# An antibody Fv against a Crotonoideae TF-B3 domain-containing protein

The binder covers a surface of β-strands and loops on a TF-B3 domain-containing protein from Crotonoideae. This surface combines an aspartate-rich loop with nonpolar side chains and a group of basic residues.

Target sequence, possibly a single domain of the protein: MKFEMLFRKKLTDTDVKYRMVVPMDNYRDAFQIPEGDFSEEIDVIDMDDDSVKKFNCSKRRKGHPKPVFCKGWISFVKEKHLVAGDEVTFYKEEDETGRIRIKVQSQKIQCLLFGVDLRDAVRNATYFRQQTK

Starting Fv: VH: DVQLQESGPSLVKPSQTLSLTCSVTGDSITRAYWSWIRKFPGNRLEYMGYVSYDGFTYYNPSLKSRISITRDTSKNQYYLDLNSVTTEDTATYYCANGGMEYWGQGTLVTVSA VL: DIVLTQSPATLSVTPGNSVSLSCRASQSVGDYLHWYQQKSHESPRLLIKYAKTRESGIPSRFRGRGRGTRFRLSINSVETEDFGMYFCQQKYNSHRTFGGGTKLEIK

The predicted pose of the binder on its target:
Amino acid sequence: MKFEMLFRKKLTDTDVKYRMVVPMDNYRDAFQIPEGDFSEEIDVIDMDDDSVKKFNCSKRRKGHPKPVFCKGWISFVKEKHLVAGDEVTFYKEEDETGRIRIKVQSQKIQCLLFGVDLRDAVRNATYFRQQTK
Amino acid sequence: DVQLQESGPSLVKPSQTLSLTCSVTGDSITRAYWSWIRKFPGNRLEYMGYVSYDGFTYYNPSLKSRISITRDTSKNQYYLDLNSVTTEDTATYYCANGGMEYWGQGTLVTVSA
Amino acid sequence: DIVLTQSPATLSVTPGNSVSLSCRASQSVGDYLHWYQQKSHESPRLLIKYAKTRESGIPSRFRGRGRGTRFRLSINSVETEDFGMYFCQQKYNSHRTFGGGTKLEIK
């Protein structure tokens, strides 16, 4: 089984709220996208649970020279509770049947204060309110 | 939440086919990979294989000549067939989702004359 | 095939003490190494994914570490509910190999 990293990205505020810019030059080969303007649905497997997600990949010439994931991507961000500063890594895998699979691994970046992960504390605002004098 | 339940016979005679069903509730089997795993006496776990969200299969090479994993998307079920069983196939059989966070309760299948 | 070797096979501990369980891979699996607990008459329970990340609901006394070929699961201040089998598993490839297991038992 061949396993190739396509890109790794630290998510920006825009990436988690609106759309993620795909930071790679060879995206057409990786996602099998034809030349020109496009809007294509890409199957992406979540490496956490092997569920399939469907990200719409599109390119706009002005303002966005590289493609973006928008539809499906934002749903994934909400499902995984991703925030700015978290990372995603995309892989291309050729499985045993010769099929090409696109996979994503999401990774939450820990931030500790007094032994407590700040991202958990922010998501659970009750904890911080209980600690405030 | 995803729930999985194994069903099938608890006793199979040598040389017969062991056939099990996994019934999945809480998600469509077309949205993930789905696995079969077995546990032998002595607590050894063996990954048997999977069926993908789009119907392709992977089989453990040690079982490849005897195993078949199939599915019925209209029933939201997937199946294990293991041919030509011997007493060495006595095990507890589990179905699980692709990430193996959700497991069935397991079903003990004994292969005995 | 990627072979996972767990040691020790059996680990006897008095509750309240801490233990460390080892898992060694025959080739690099990056961080695609997971830990499961299985108690008698129960299904396996995912404890740690990606070598270090605790699954939701898993107590903080369980900590994973490692990358590549050498991995450890630590249990600080073992509780009576922790006794049972512990398995490592790789998801680096479709074979999804399990280790042979470590039995954690009361001393």

HC and LC mark the binder's heavy and light chains, each numbered sequentially rather than by an antibody scheme; residues without either label belong to the target. All structures and outcomes come from a computational model, and none has been measured in the laboratory.

## The light-chain CDR3 and heavy-chain loops

With LC H95N, the model finds the Fv far less likely to bind than the starting design, which remains the current lead. LC His95 has no persistent contact with the target, yet the asparagine variant cannot be placed reliably. Contacts do not explain this, though the histidine may support the shape of its loop.

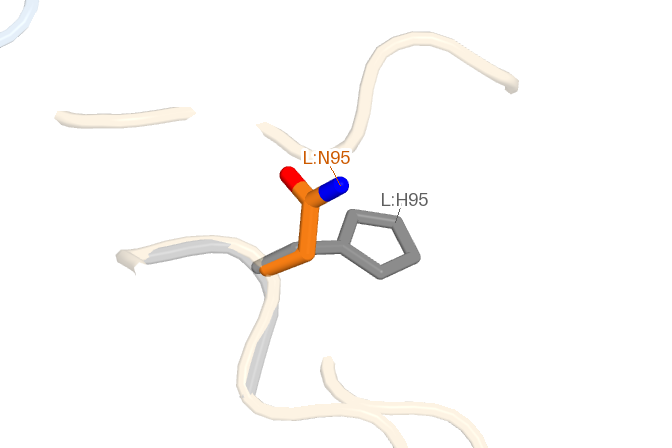
LC H95N overlaid on the starting pose, with the old side chain gray and the new orange; target residues, blue in other close-ups, are too distant to appear. The close-ups each come from a single predicted structure, whose polar contacts are dashed; the text counts only contacts that most of the models share.

HC F56I/Y58F/E101Q is more likely to bind, by the model, and becomes the current lead. In CDR-H2, HC Ile56 rests against Arg99 as the phenylalanine did, while HC Phe58 gives up the tyrosine's contact with Glu96. In CDR-H3, HC Glu101 placed a negative charge beside Asp49; glutamine keeps the packing there and hydrogen-bonds to the Asp48 backbone. Relief of repulsion plausibly outweighs some lost light-chain contacts, but no mutation is tested alone.

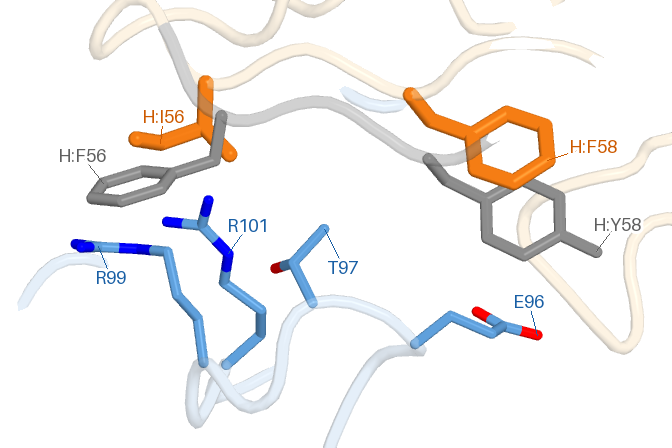
HC F56I/Y58F with target Glu96, Thr97, Arg99 and Arg101.

## Around the acidic loop

Combining HC A32S/G99R with LC K49Y makes predicted binding far less likely, and no dependable pose emerges. In the current lead, HC Ala32 lies against Ser51, HC Gly99 forms a backbone hydrogen bond with Asp49, and the framework residue LC Lys49 makes a salt bridge with Asp48. Tyrosine cannot supply that charge, and arginine, although attracted to aspartates, may not fit where glycine sits.

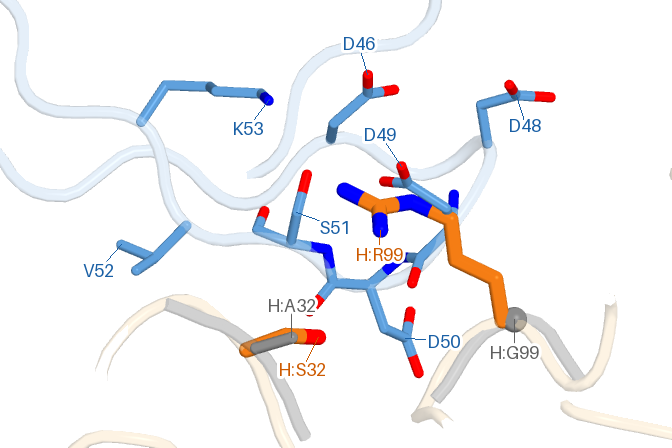
HC G99R/A32S overlaid on the current lead's pose, beside target Asp46 and Asp48 through Lys53.

HC Y33F/D54S with LC Y50Q is also far less likely to bind, by the model, and its placement is uncertain. HC Tyr33 of CDR-H1 packs against Ile45 and Asp50, bonds backbone to backbone with Asp50, and hydrogen-bonds to Arg101. HC Asp54 pairs with Arg101, while LC Tyr50 rests on Met47 and bonds to its backbone. The mutations remove a hydroxyl, a charge and an aromatic ring together, so the cause cannot be singled out.

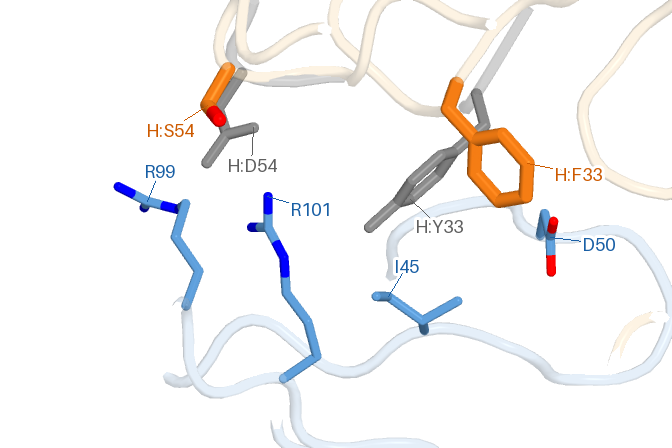
HC Y33F/D54S overlaid on the current lead's pose, with target Ile45, Asp50, Arg99 and Arg101.

For HC Y33I with LC S56M/S94L, the modelled likelihood of binding drops sharply, leaving no trustworthy pose. Isoleucine lacks the ring and hydroxyl that HC Tyr33 presents to Ile45, Asp50 and Arg101. Leucine cannot reproduce the side-chain hydrogen bond from LC Ser94 to Glu96. LC Ser56 has no stable target contact, making it a less obvious suspect.

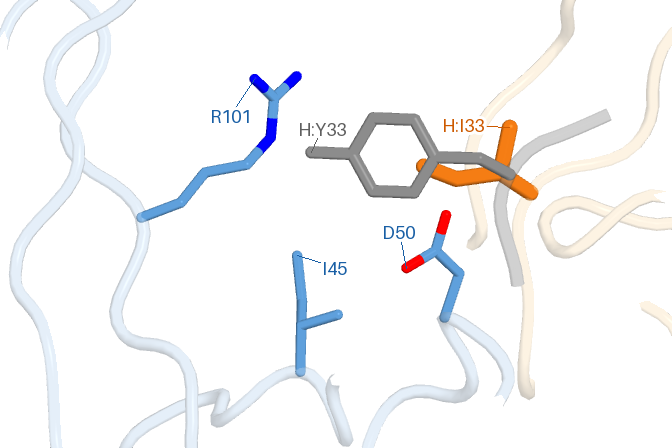
HC Y33I with target Ile45, Asp50 and Arg101.

## The N-terminal patch and neighboring light-chain loops

LC N93R leaves the Fv less likely to bind, according to the model. LC Asn93, in CDR-L3, packs against Met1, whereas arginine only grazes it. The longer, charged side chain apparently fits poorly here, and the current lead stands.

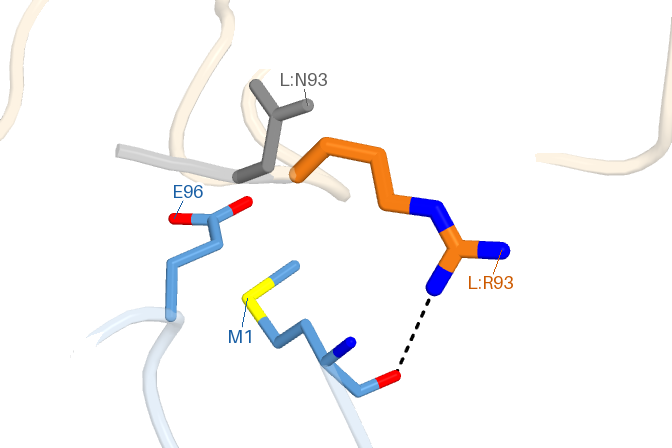
LC N93R with target Met1 and Glu96.

The model rates HC R31V/S52Y with LC Y32R far less likely to bind and cannot settle on a pose. HC Arg31 bonds to Val52 through its backbone, which valine could in principle preserve. HC Ser52 lies at the fringe of Arg101, where tyrosine may be too bulky. LC Tyr32 of CDR-L1 covers Phe3 and Met47, a nonpolar patch ill suited to arginine. Any of these mutations could contribute.

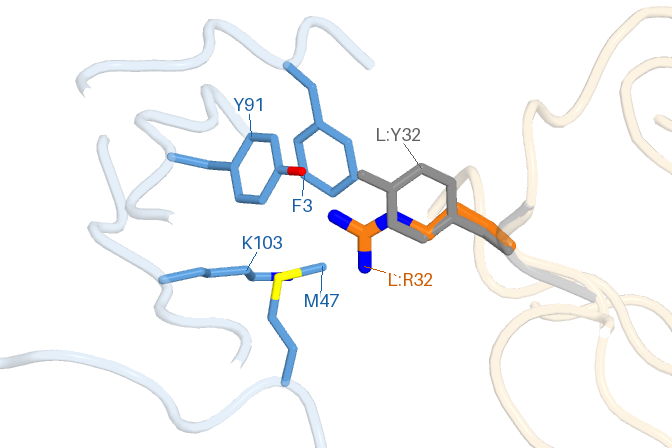
LC Y32R overlaid on the current lead's pose, with target Phe3, Met47, Tyr91 and Lys103.

## The heavy-chain contacts from Ile45 to Arg101

On its own, HC Y33R makes binding far less likely in the model, with no reliable pose. Arginine might pair with Asp50, but it replaces the ring packed on Ile45 and brings positive charge near Arg101. Every replacement of HC Tyr33 has fared badly, suggesting a need for both ring and hydroxyl, although only this variant isolates the position.

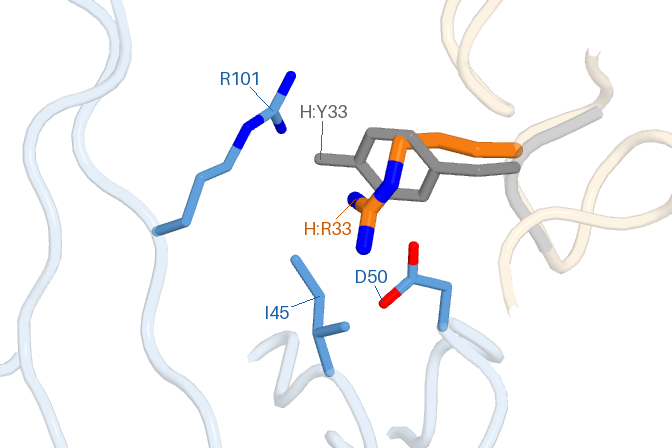
HC Y33R overlaid on the current lead's pose, with target Ile45, Asp50 and Arg101.

HC Q101H is predicted to be far less likely to bind, and its pose is unresolved. HC Gln101 packs on Asp49 and bonds to the Asp48 backbone. Since both glutamate and glutamine can be accommodated here, the rigid imidazole ring may simply be the wrong shape.

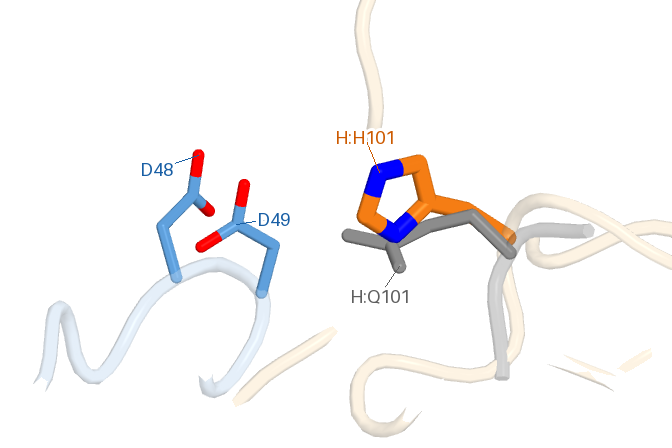
HC Q101H with target Asp48 and Asp49.

HC S52T is far more likely to bind, by the model, and takes over as the current lead. Threonine, like serine, only brushes Arg101, so direct contact does not explain the gain. Elsewhere, LC Tyr32 regains a hydrogen bond to Tyr91, and LC Tyr50 bonds to the backbone and side chain of Asp48. HC Tyr33 loses its bond to Arg101, and LC Tyr50 its packing on Met47. The added methyl group may steady CDR-H2 and subtly reseat the Fv.

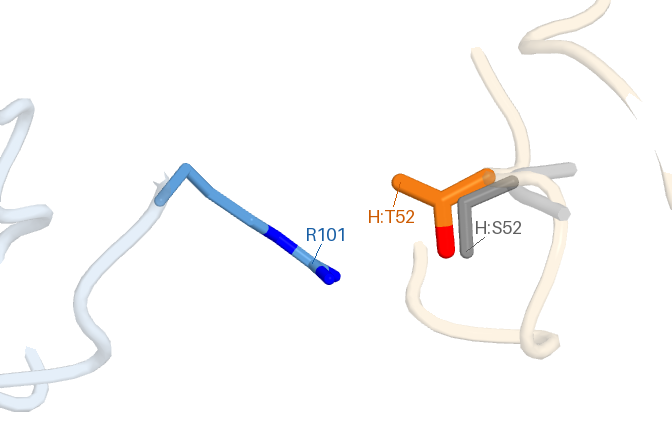
HC S52T with target Arg101.

## The nonpolar contacts and their polar borders

LC Y32L makes the Fv more likely to bind in the model and is carried forward. Leucine keeps the packing on Phe3 and Met47 without bonding to Tyr91, suggesting that nonpolar fit matters most here. LC Asp31 gains a hydrogen bond to Gln105, and LC Tyr50 packs on Met47 again. The gain comes despite LC Arg67 approaching the like-charged Arg8 and HC Gln101 losing its bond to the Asp48 backbone.

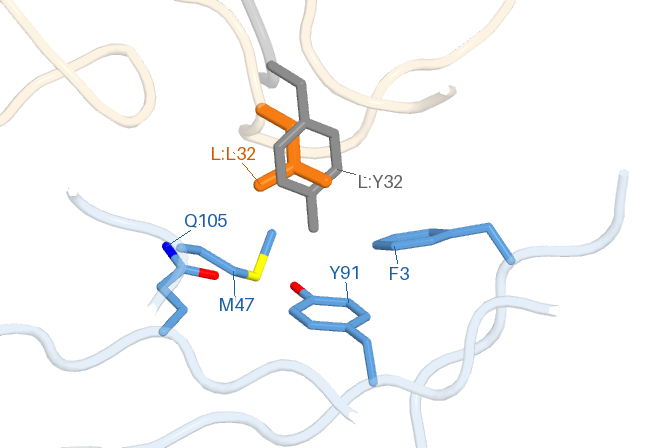
LC Y32L with target Phe3, Met47, Tyr91 and Gln105.

HC Y53K with LC Y92M/R96Y is far less likely to bind, by the model, and yields no credible pose. HC Tyr53 packs on Asp43, Ile45 and Val52 and hydrogen-bonds to Asp43 and Arg101, a mixed role that lysine is unlikely to fill. LC Tyr92 rests on Phe3. LC Arg96 sits near the like-charged Lys103 but makes a salt bridge with Asp50, which tyrosine cannot. The individual costs remain unknown.

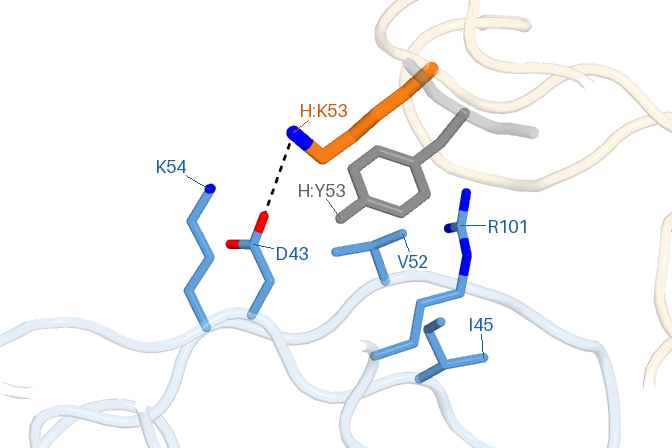
HC Y53K with target Asp43, Ile45, Val52, Lys54 and Arg101.

LC S94T leaves the predicted likelihood of binding about the same. Threonine packs against Met1 and Glu93, which serine scarcely reaches in the current lead. This extra contact brings no evident benefit and is not retained.

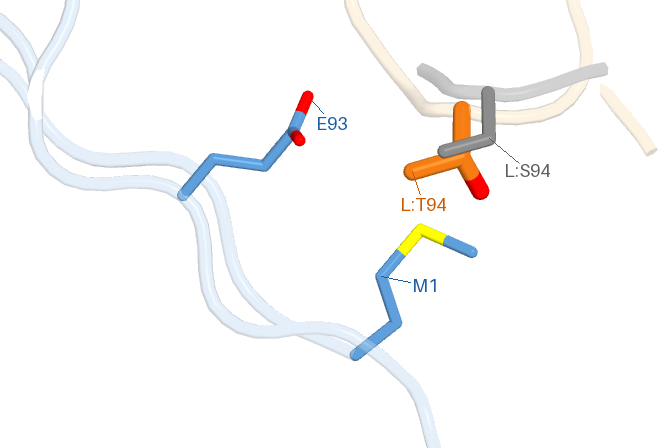
LC S94T with target Met1 and Glu93.

By the model, HC A32S with LC Y92F/S94V is about as likely to bind as the current lead, which stays. HC Ser32 keeps the Ser51 contact and adds hydrogen bonds to the Asp49 and Asp50 backbones. LC Phe92 still rests on Phe3, and LC Val94 packs against Met1 and Glu93. Tolerance of HC A32S here suggests that HC G99R or LC K49Y caused the earlier loss.

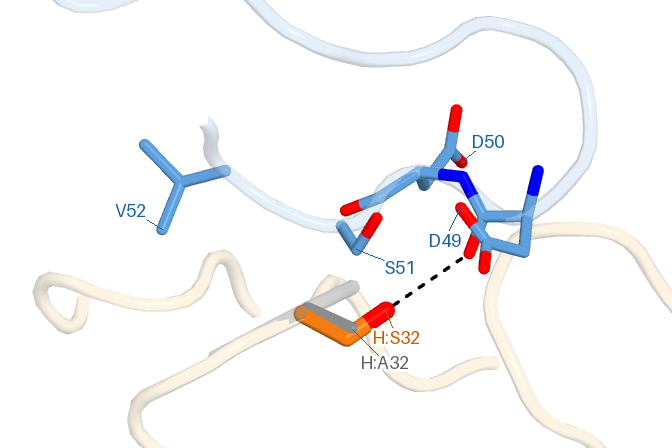
HC A32S with target Asp49, Asp50, Ser51 and Val52.

## What the target asks of a binder

The best design carries HC S52T/F56I/Y58F/E101Q and LC Y32L. It has a confidently modelled interface and is predicted to be far more likely to bind than the starting Fv.

Final sequences: VH: DVQLQESGPSLVKPSQTLSLTCSVTGDSITRAYWSWIRKFPGNRLEYMGYVTYDGITFYNPSLKSRISITRDTSKNQYYLDLNSVTTEDTATYYCANGGMQYWGQGTLVTVSA VL: DIVLTQSPATLSVTPGNSVSLSCRASQSVGDLLHWYQQKSHESPRLLIKYAKTRESGIPSRFRGRGRGTRFRLSINSVETEDFGMYFCQQKYNSHRTFGGGTKLEIK

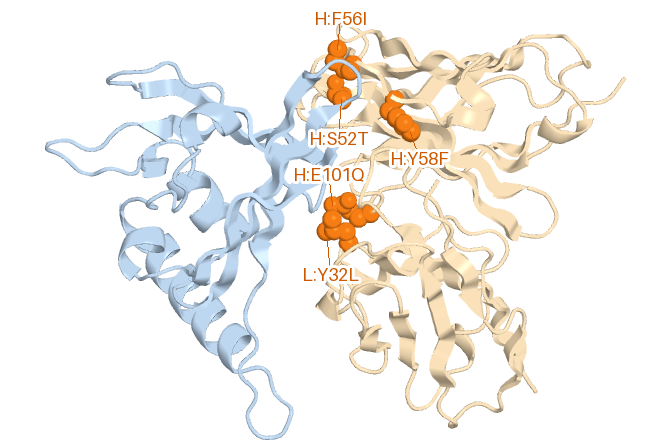
The final complex, with the target pale blue, the binder pale orange and the mutated side chains as orange spheres.

The predictions favor tyrosine at HC 33 against Ile45 and Asp50, threonine at HC 52, and leucine at LC 32 over Phe3 and Met47. Evidence from combined mutations also supports keeping HC Tyr53 against Ile45 and Val52, and HC Asp54 opposite Arg101. Around the acidic loop, it points to LC Lys49 and LC Arg96 for salt bridges, LC Tyr50 for hydrogen bonds, HC Gly99 for a close backbone approach, and neutral glutamine at HC 101.

LC 94 accepts small side chains, and LC 92 appears to take either tyrosine or phenylalanine. The predictions argue against arginine at HC 33 or LC 93, histidine at HC 101, and asparagine in place of LC His95, even though that residue makes no lasting contact with the target.